# Antibody Fv design against a GlsB/YeaQ/YmgE family protein

The target is a GlsB/YeaQ/YmgE family stress response membrane protein from Pseudomonadota.

Target sequence: MGDHFWPALYPGIIVGLLYGLSLRGFANIVLGTIGGLIGSAIAYWGLVNADLNEGLPSVAGMVALALLGAYGATSLYTRLTKRPPAG

Starting Fv, with heavy chain (HC) and light chain (LC) each numbered sequentially: VH: EVQLQQSGAELVRPGASVKLSCKASGYPFEIHATHWVKQTPVHGLEWIGAIGNIFNAAVYNQKFKGKATLTADISSTTAYMELRSLTSEDSAVYFCISQGFGPTLQYWGQGTTLTVSS VL: DIVMTQSPSSLAVSAGEKVTLSCKSSQSLFDSFLNVNKLAWYQQKPGLSPTLLIYWASNRASGVPDRFTGSGSGTDFTLTITSVQAEDLAVYYCKQSRSLPTFGGGTKLEIK

Folding the sequences together gives this model.
């Protein structure tokens, strides 16, 4: 990975962490962070290929996909671990 | 068919503003970026800025901050560049460029000639 | 900002001759994530919009004749035309996109 790749992912990692914290629980924190990382890495790939790898468009794209990644990872976990109602 | 149709030539007075348009068709406009470039005989090609169309979020060359404002309208698949406080130095040909997720997914408009006359 | 310096600013050659155009950047254009140098060459014929010739320093765009060869890495790049044709009359620009895009000043190629 290049010298610009990892620092570019830091906002996405932070977004995913904060999203996971808002849902509470260790699993949501971990999955939110991982989902944020994956989403922001996908966004970085697209932004570099579109010659938009700096500035506001880069931040907007990485935050958006970090949120989607965090949402997807935590939602999947909730669906797979949710107990059926006793009723 | 991919098309990038720029607005027609403009003749404007110093101090005015102008809004140039770049109408796209034949590709998924919302997942492209739109870049703008200025061309003069003296300076050649100068990159002005770019906008991520879906986010309507722009980044600018420092030289053009305060001069240019980029916007994109997804519903009309049109990108715009507004140039303000026009001077004779703003007289140029302006190109819009659509850039997708790959170096070859790149389309250039035909150019718009702007003349700022005293 | 990454400054792009092209040389020569202009030249004239006879058809069939080999030409080499230089483009130098103030910083490395290598992107280790993509494992490519983010340098492109454009050809602008009189009265027309620029067209992409070379991307990632050495890859020819679709429809570009084999006589156009891009080479170089890091900060030093060249465009070589091995047998110049009359239709190659144009201004040639290099552009970096490792950071916010910037263009070189251009090289005007004339055919004697």
């Amino acid at each position: 990975m290049g010298d610009h790749f990892w620092p570019a992912l830091y906002p996405g990692i932070i977004v995913g962490l904060l999203y996971g914290l808002s849902l509470r629980g260790f699993a949501n924190i971990v999955l939110g962070t991982i989902g944020g990382l994956i989403g922001s890495a996908i966004a970085y790939w697209g932004l570099v290929n579109a010659d938009l790898n700096e500035g506001l468009p880069s931040v907007a794209g990485m935050v958006a996909l970090a949120l989607l990644g965090a949402y997807g990872a935590t939602s999947l976990y909730t669906r797979l671990t949710k107990r059926p109602p006793a009723g | 068919e991919v098309q990038l149709q720029q607005s027609g030539a403009e003749l404007v007075r110093p101090g005015a503003s102008v809004k140039l348009s770049c109408k796209a068709s034949g590709y998924p406009f919302e997942i492209h970026a739109t870049h703008w470039v200025k061309q003069t005989p003296v300076h050649g090609l100068e990159w002005i800025g770019a906008i991520g169309n879906i986010f309507n979020a722009a980044v600018y060359n420092q030289k053009f901050k305060g001069k240019a404002t980029l916007t994109a309208d997804i519903s009309s698949t049109t990108a715009y560049m507004e140039l303000r406080s026009l001077t004779s130095e703003d007289s140029a040909v302006y190109f819009c460029i659509s850039q997708g997720f790959g170096p070859t997914l790149q389309y250039w408009g035909q150019g718009t000639t702007l003349t700022v006359s005293s | 900002d990454i400054v792009m310096t092209q040389s020569p600013s202009s030249l004239a050659v006879s058809a069939g001759e080999k030409v080499t155009l230089s483009c130098k950047s103030s910083q490395s254009l290598f992107d280790s994530f993509l494992n490519v140098n983010k340098l492109a060459w454009y050809q602008q014929k009189p009265g027309l919009s620029p067209t992409l010739l070379i991307y990632w320093a050495s890859n020819r765009a679709s429809g570009v004749p084999d006589r156009f060869t891009g080479s170089g890495s890091g900060t030093d790049f060249t465009l070589t035309i091995t047998s110049v044709q009359a239709e190659d009359l144009a201004v040639y620009y290099c552009k970096q996109s490792r950071s916010l895009p910037t263009f070189g000043g251009g090289t005007k190629l004339e055919i004697k």

All structures and effects on binding described here are computed predictions, not measurements.

## LC Ser32→Glu/Lys95→Pro

Predicted affinity is lower with these swaps than for the starting design. They add a negative charge to CDR-L1 and remove a positive one from CDR-L3. Neither design has a reliable placement on the target, so contacts cannot explain the difference.

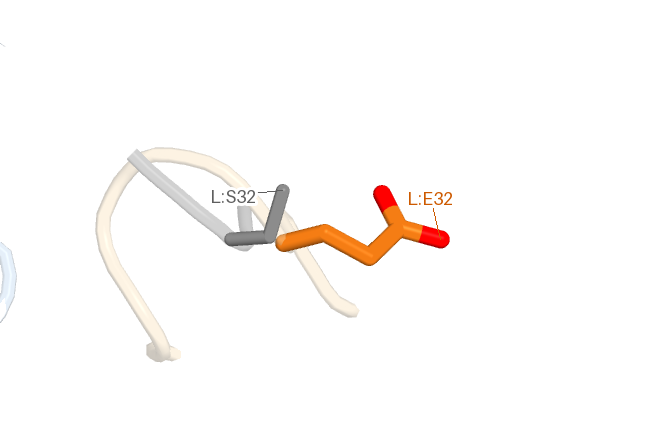
LC Ser32→Glu, with the old binder overlaid on the new pose, has no target residue near enough to draw; close-ups show the old side chain in gray, the new one in orange and target residues in blue. Each close-up shows one of several predicted models, with close polar atoms joined by dashes; the description keeps to bonds found in a majority of the models.

## HC Val59→Leu

This variant is less likely to bind than the starting design, by the model. The swap lengthens a hydrophobic side chain in CDR-H2, but the binding position remains uncertain and offers no explanation.

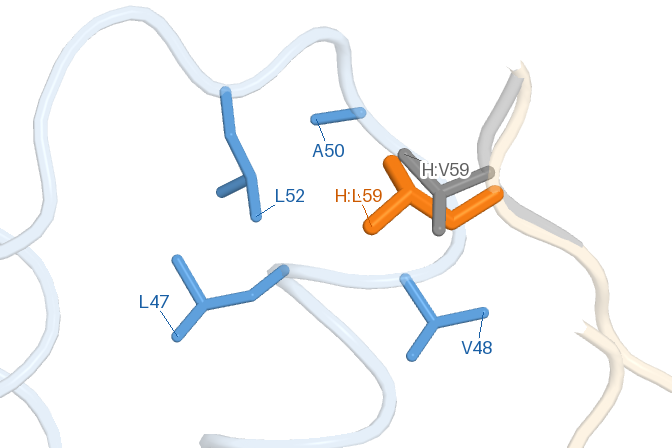
HC Val59→Leu near target Leu47, Val48, Ala50 and Leu52, with the old binder overlaid on the new pose.

## LC Phe33→Val/Lys95→Tyr

This pair is predicted to destabilize the complex relative to the start. CDR-L1 gives up an aromatic ring, and CDR-L3 trades a charge for one. There are still no trustworthy contacts to interpret.

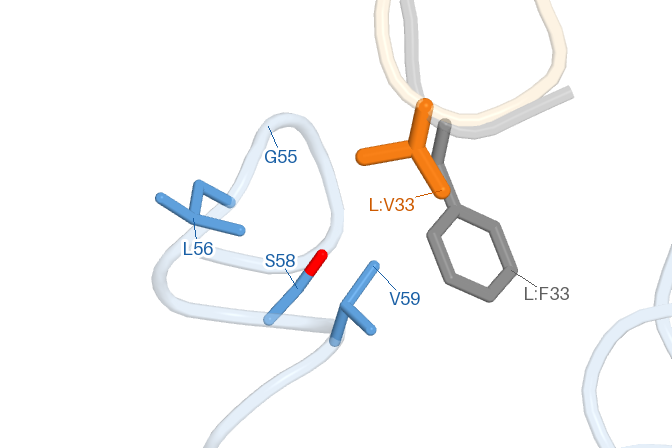
LC Phe33→Val near target Gly55, Leu56, Ser58 and Val59, with the old binder overlaid on the new pose.

## HC Gly52→Gln/Phe101→Thr

These swaps lower predicted affinity, so the starting design remains the best so far. Both introduce polar side chains, in CDR-H2 and CDR-H3 respectively. With no settled pose, the cause is unclear.

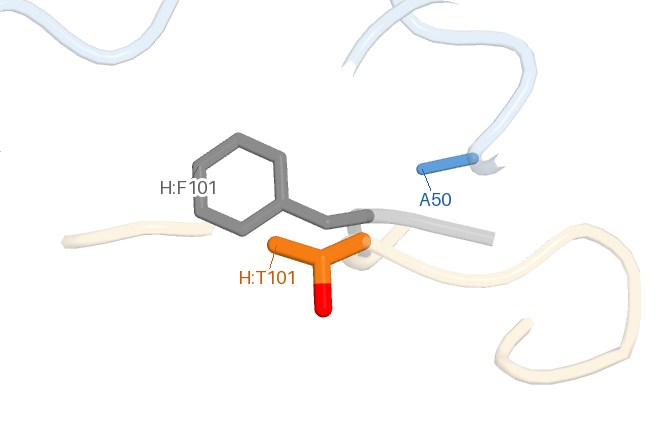
HC Phe101→Thr near target Ala50, with the old binder overlaid on the new pose.

## HC Gly102→Ser/LC Asp31→His

By the model, this variant is more likely to bind, and it becomes the best design so far. The Fv now takes up a defined position. LC His31 in CDR-L1 hydrogen-bonds to target Tyr44 and rests against both that residue and Val48, while HC Ser102 in CDR-H3 only grazes target Asn49.

Histidine offers a ring as well as hydrogen bonding, which plausibly suits this aromatic and aliphatic patch better than a charged aspartate. The swaps arrive together, however, so neither can take sole credit.

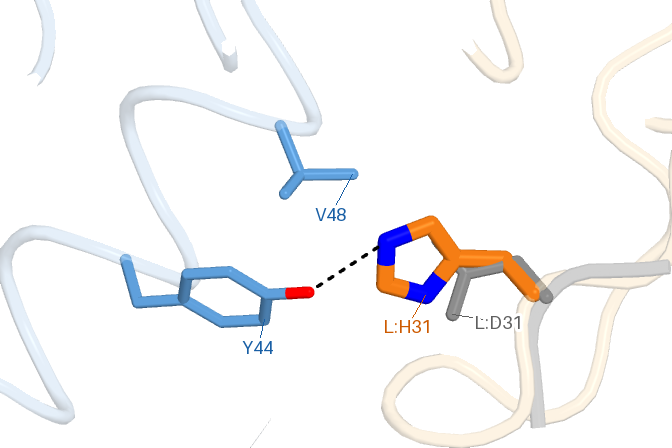
LC Asp31→His beside target Tyr44 and Val48.

## HC Ala58→Asp/LC Ser32→Arg

Predicted affinity falls far below that of the best design so far. Beforehand, HC Ala58 in CDR-H2 brushes target Leu56 and Pro57, and LC Ser32 just reaches target Asp3. Afterward, the pose is no longer reliable. A carboxylate beside hydrophobic residues may be costly, and any attraction between the new arginine and target Asp3 is not enough to save the pair.

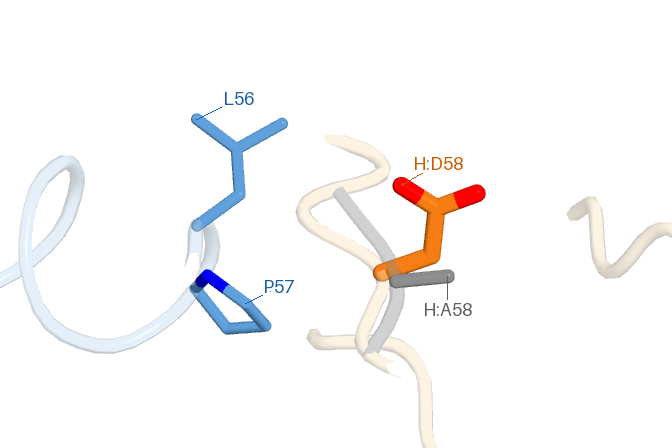
HC Ala58→Asp near target Leu56 and Pro57, with the variant overlaid on the earlier design's pose.

## HC Ala57→Val/LC Ser32→Ile

The model makes this variant much less likely to bind. HC Ala57 in CDR-H2 had been nestled against target Leu56 and Pro57, with LC Ser32 at the fringe of target Asp3, and the Fv now loses its defined position. Valine may crowd a site that fits alanine, or isoleucine may be a poor neighbor for an acidic residue.

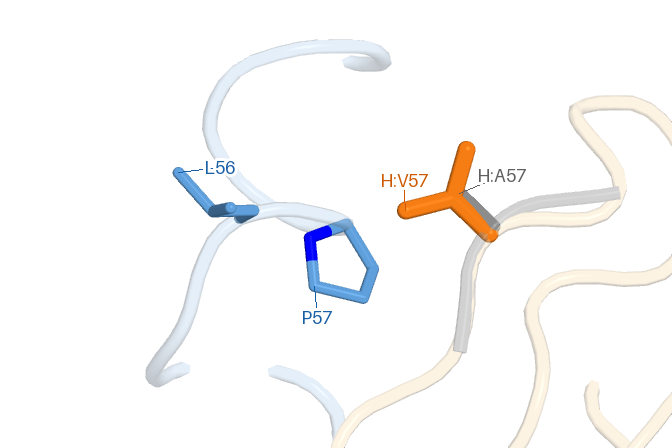
HC Ala57→Val beside target Leu56 and Pro57.

## HC Gly52→Arg/LC Leu100→Tyr

Together these swaps are predicted to destabilize the complex severely. HC Gly52 had been in marginal contact with target Leu52 and Pro57, and LC Leu100 in CDR-L3 had leaned on target Glu54. No dependable pose remains. Arginine's charge could be unwelcome in those nonpolar surroundings, though the bulkier tyrosine could also be responsible.

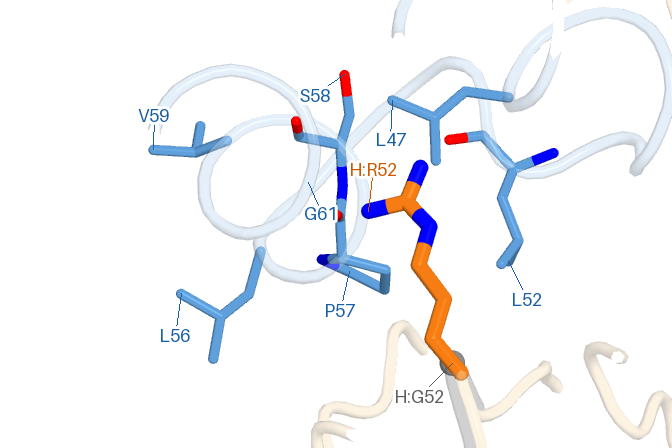
HC Gly52→Arg near target Leu47, Leu52, Leu56, Pro57 and Gly61, with the variant overlaid on the earlier design's pose.

## HC Gln99→Thr

Predicted affinity is much lower with this single swap. HC Gln99 in CDR-H3 lies against target Ala50, whereas the threonine variant has no clear placement. The shorter side chain may be unable to hold that contact in this version of the interface.

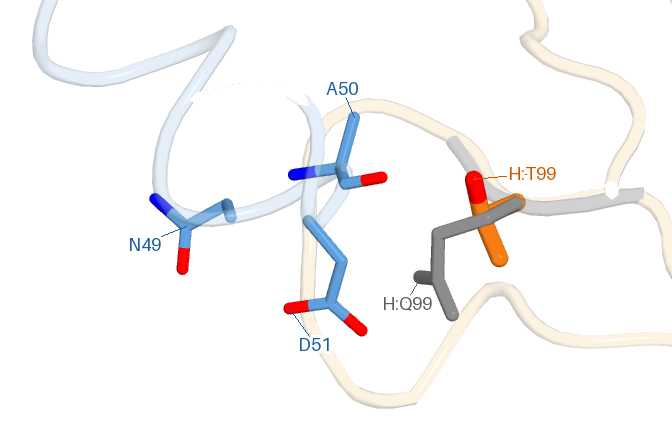
HC Gln99→Thr near target Asn49, Ala50 and Asp51, with the variant overlaid on the earlier design's pose.

## LC Leu34→Val

This swap is predicted to stabilize the complex and is carried forward along with HC Ser102 and LC His31. Valine keeps the contact that leucine made between CDR-L1 and target Val48. The gains are elsewhere: LC Phe33 now reaches target Ala41, and the backbone of HC Phe101 hydrogen-bonds to target Asn49. The smaller side chain probably lets the loops settle closer to the target helix.

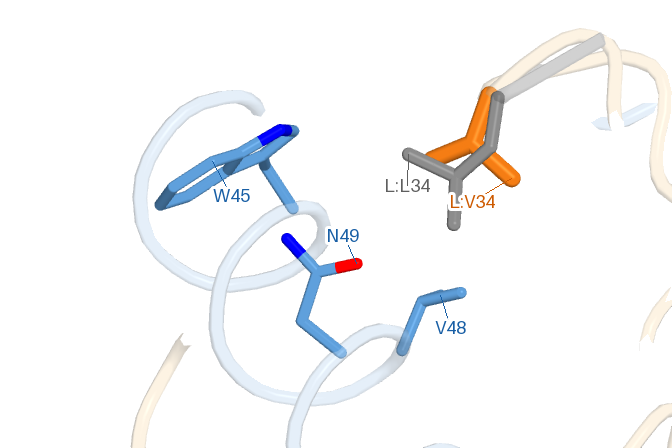
LC Leu34→Val beside target Trp45, Val48 and Asn49.

## HC Gln99→Thr with LC Val34 in place

The variant is far less likely to bind than the new best design, by the model. Once again, glutamine's contact with target Ala50 gives way to an uncertain pose. The change in CDR-L1 evidently does not make up for the shorter side chain.

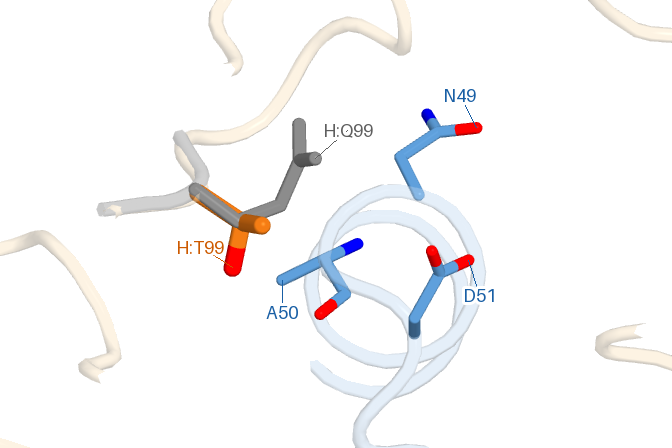
HC Gln99→Thr near target Asn49, Ala50 and Asp51, with the variant overlaid on the earlier design's pose.

## LC Phe33→Thr/Ser99→Tyr

Predicted affinity drops with this pair. LC Phe33 sits among target Phe5, Ala41, Tyr44 and Trp45, and threonine keeps the aromatic neighbors but no longer reaches Ala41. In CDR-L3, LC Ser99 had skimmed target Asn53 and Glu54, while tyrosine skims only Glu54.

The hydrogen bond from LC His31 to target Tyr44 also disappears, as does the contact between HC Phe101 and target Trp45. A small polar residue likely fills the aromatic cluster poorly, although the tyrosine may share the blame.

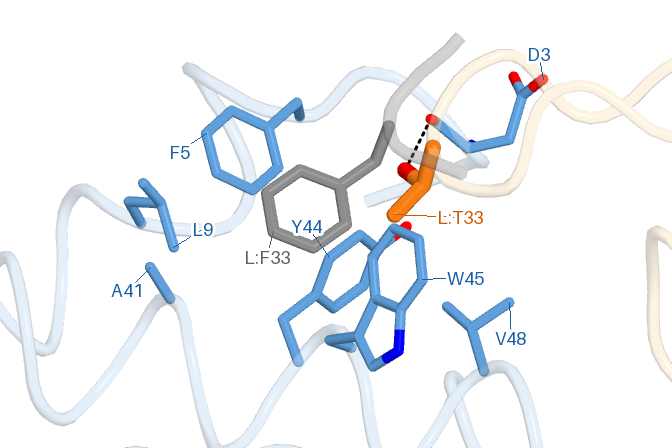
LC Phe33→Thr near target Phe5, Ala41, Tyr44 and Trp45.

## HC Phe55→Pro/LC Phe33→Trp

A large destabilization of the complex is predicted. HC Phe55 in CDR-H2 covers target Ala60, Gly61 and Ala64, and proline falls short of Ala64. LC Trp33 retains target Phe5 and Tyr44 but loses Ala41 and Trp45 despite its larger ring. Shape seems to matter more than size in that cluster, and proline may also distort its loop, but the two effects cannot be separated.

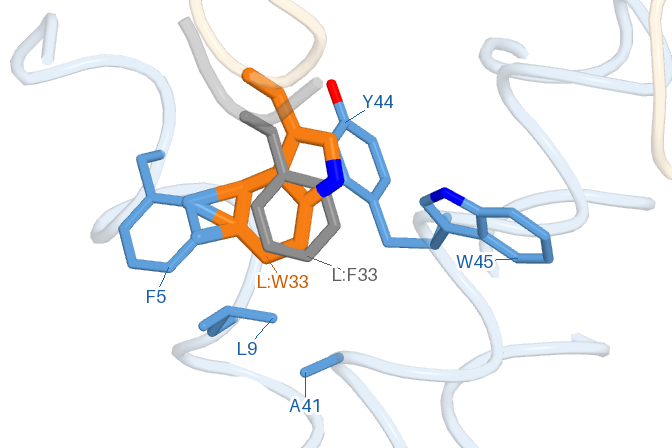
LC Phe33→Trp near target Phe5, Leu9, Ala41, Tyr44 and Trp45.

## LC His31→Thr

Threonine here makes binding less likely, by the model. Histidine had hydrogen-bonded to target Tyr44 and pressed against Tyr44 and Val48, while threonine makes no lasting contact. LC Phe33 also loses target Ala41, and LC Val34 loses target Val48. This single swap suggests that histidine helps seat the rest of CDR-L1.

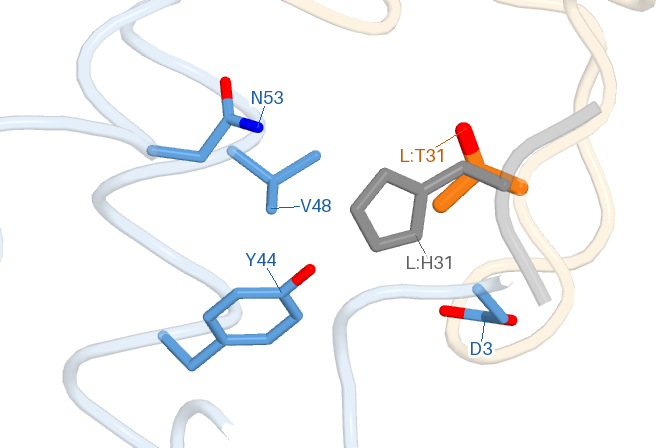
LC His31→Thr near target Asp3, Tyr44, Val48 and Asn53.

## HC Gly52→Leu/Gln99→Thr

Predicted affinity is higher, and both swaps are kept. HC Leu52 makes a firm contact with target Pro57, where glycine only brushed target Leu52 and Pro57. HC Thr99 preserves glutamine's contact with target Ala50 and adds a hydrogen bond to its backbone. HC Pro103 now meets target Asn49, although HC Phe55 loses target Gly61 and HC Phe101 loses target Trp45.

Threonine alone sharply lowered predicted affinity in the same background, so its effect depends on the leucine. Perhaps the added hydrophobic contact positions the heavy chain so that the short hydroxyl-bearing side chain can reach the target backbone. Leucine is not tested alone.

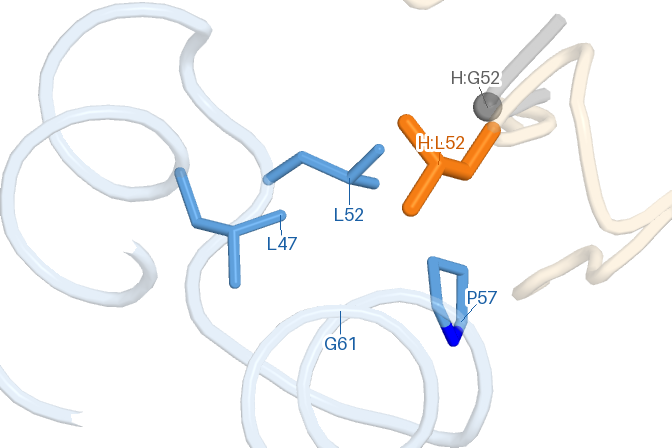
HC Gly52→Leu near target Leu47, Leu52, Pro57 and Gly61.

## The best design

The best design overall carries HC Gly52→Leu/Gln99→Thr/Gly102→Ser and LC Asp31→His/Leu34→Val. Its predicted affinity is far higher than that of the start, and confidence in the modelled interface is moderate.

Final sequence: VH: EVQLQQSGAELVRPGASVKLSCKASGYPFEIHATHWVKQTPVHGLEWIGAILNIFNAAVYNQKFKGKATLTADISSTTAYMELRSLTSEDSAVYFCISTGFSPTLQYWGQGTTLTVSS VL: DIVMTQSPSSLAVSAGEKVTLSCKSSQSLFHSFVNVNKLAWYQQKPGLSPTLLIYWASNRASGVPDRFTGSGSGTDFTLTITSVQAEDLAVYYCKQSRSLPTFGGGTKLEIK

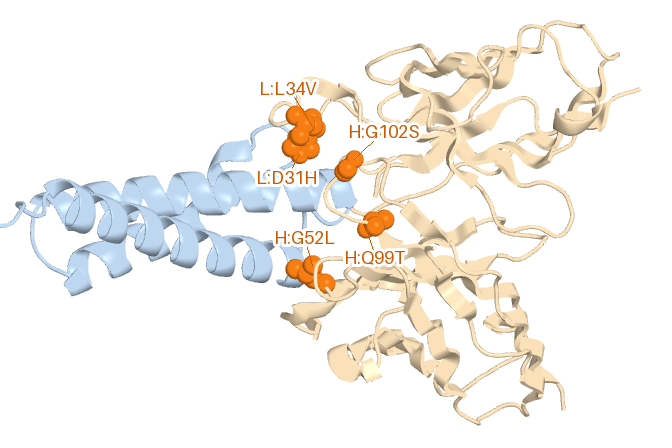
The whole final complex, with the target in pale blue, the binder in pale orange and side chains that differ from the start as orange spheres.

## What this target wants from a binder

On the helical patch formed by target Phe5, Ala41, Tyr44, Trp45 and Val48, the predictions favor a hydrogen-bonding histidine at LC 31, phenylalanine at LC 33 and a compact valine at LC 34.

Target residues Asn49 to Glu54 mainly take polar partners. In the final model, target Asp51 forms salt bridges with LC Lys38 and Lys95 and a hydrogen bond with LC Ser97. HC His35 and Thr99 bond to the backbone of target Ala50, and the HC Phe101 backbone bonds to target Asn49. LC Arg98 bonds to target Gly2 and Asn53, and LC Leu100 rests on target Glu54. Most of these positions are not tested individually.

From target Gly55 to Ala64, the predictions favor nonpolar CDR-H2 residues: HC Leu52, Ala57 and Val59 around target Pro57, and HC Phe55 over target Ala60 and Ala64.

The clearest things to avoid are threonine at LC 31 and threonine at HC 99 without HC Leu52. Predicted affinity also falls in variants that put polar or charged residues at HC 52 or 58, enlarge HC Ala57 or LC Ser32 or Leu100, or replace HC Phe55, LC Phe33 or LC Lys95. Those warnings are less certain because each comes from paired swaps.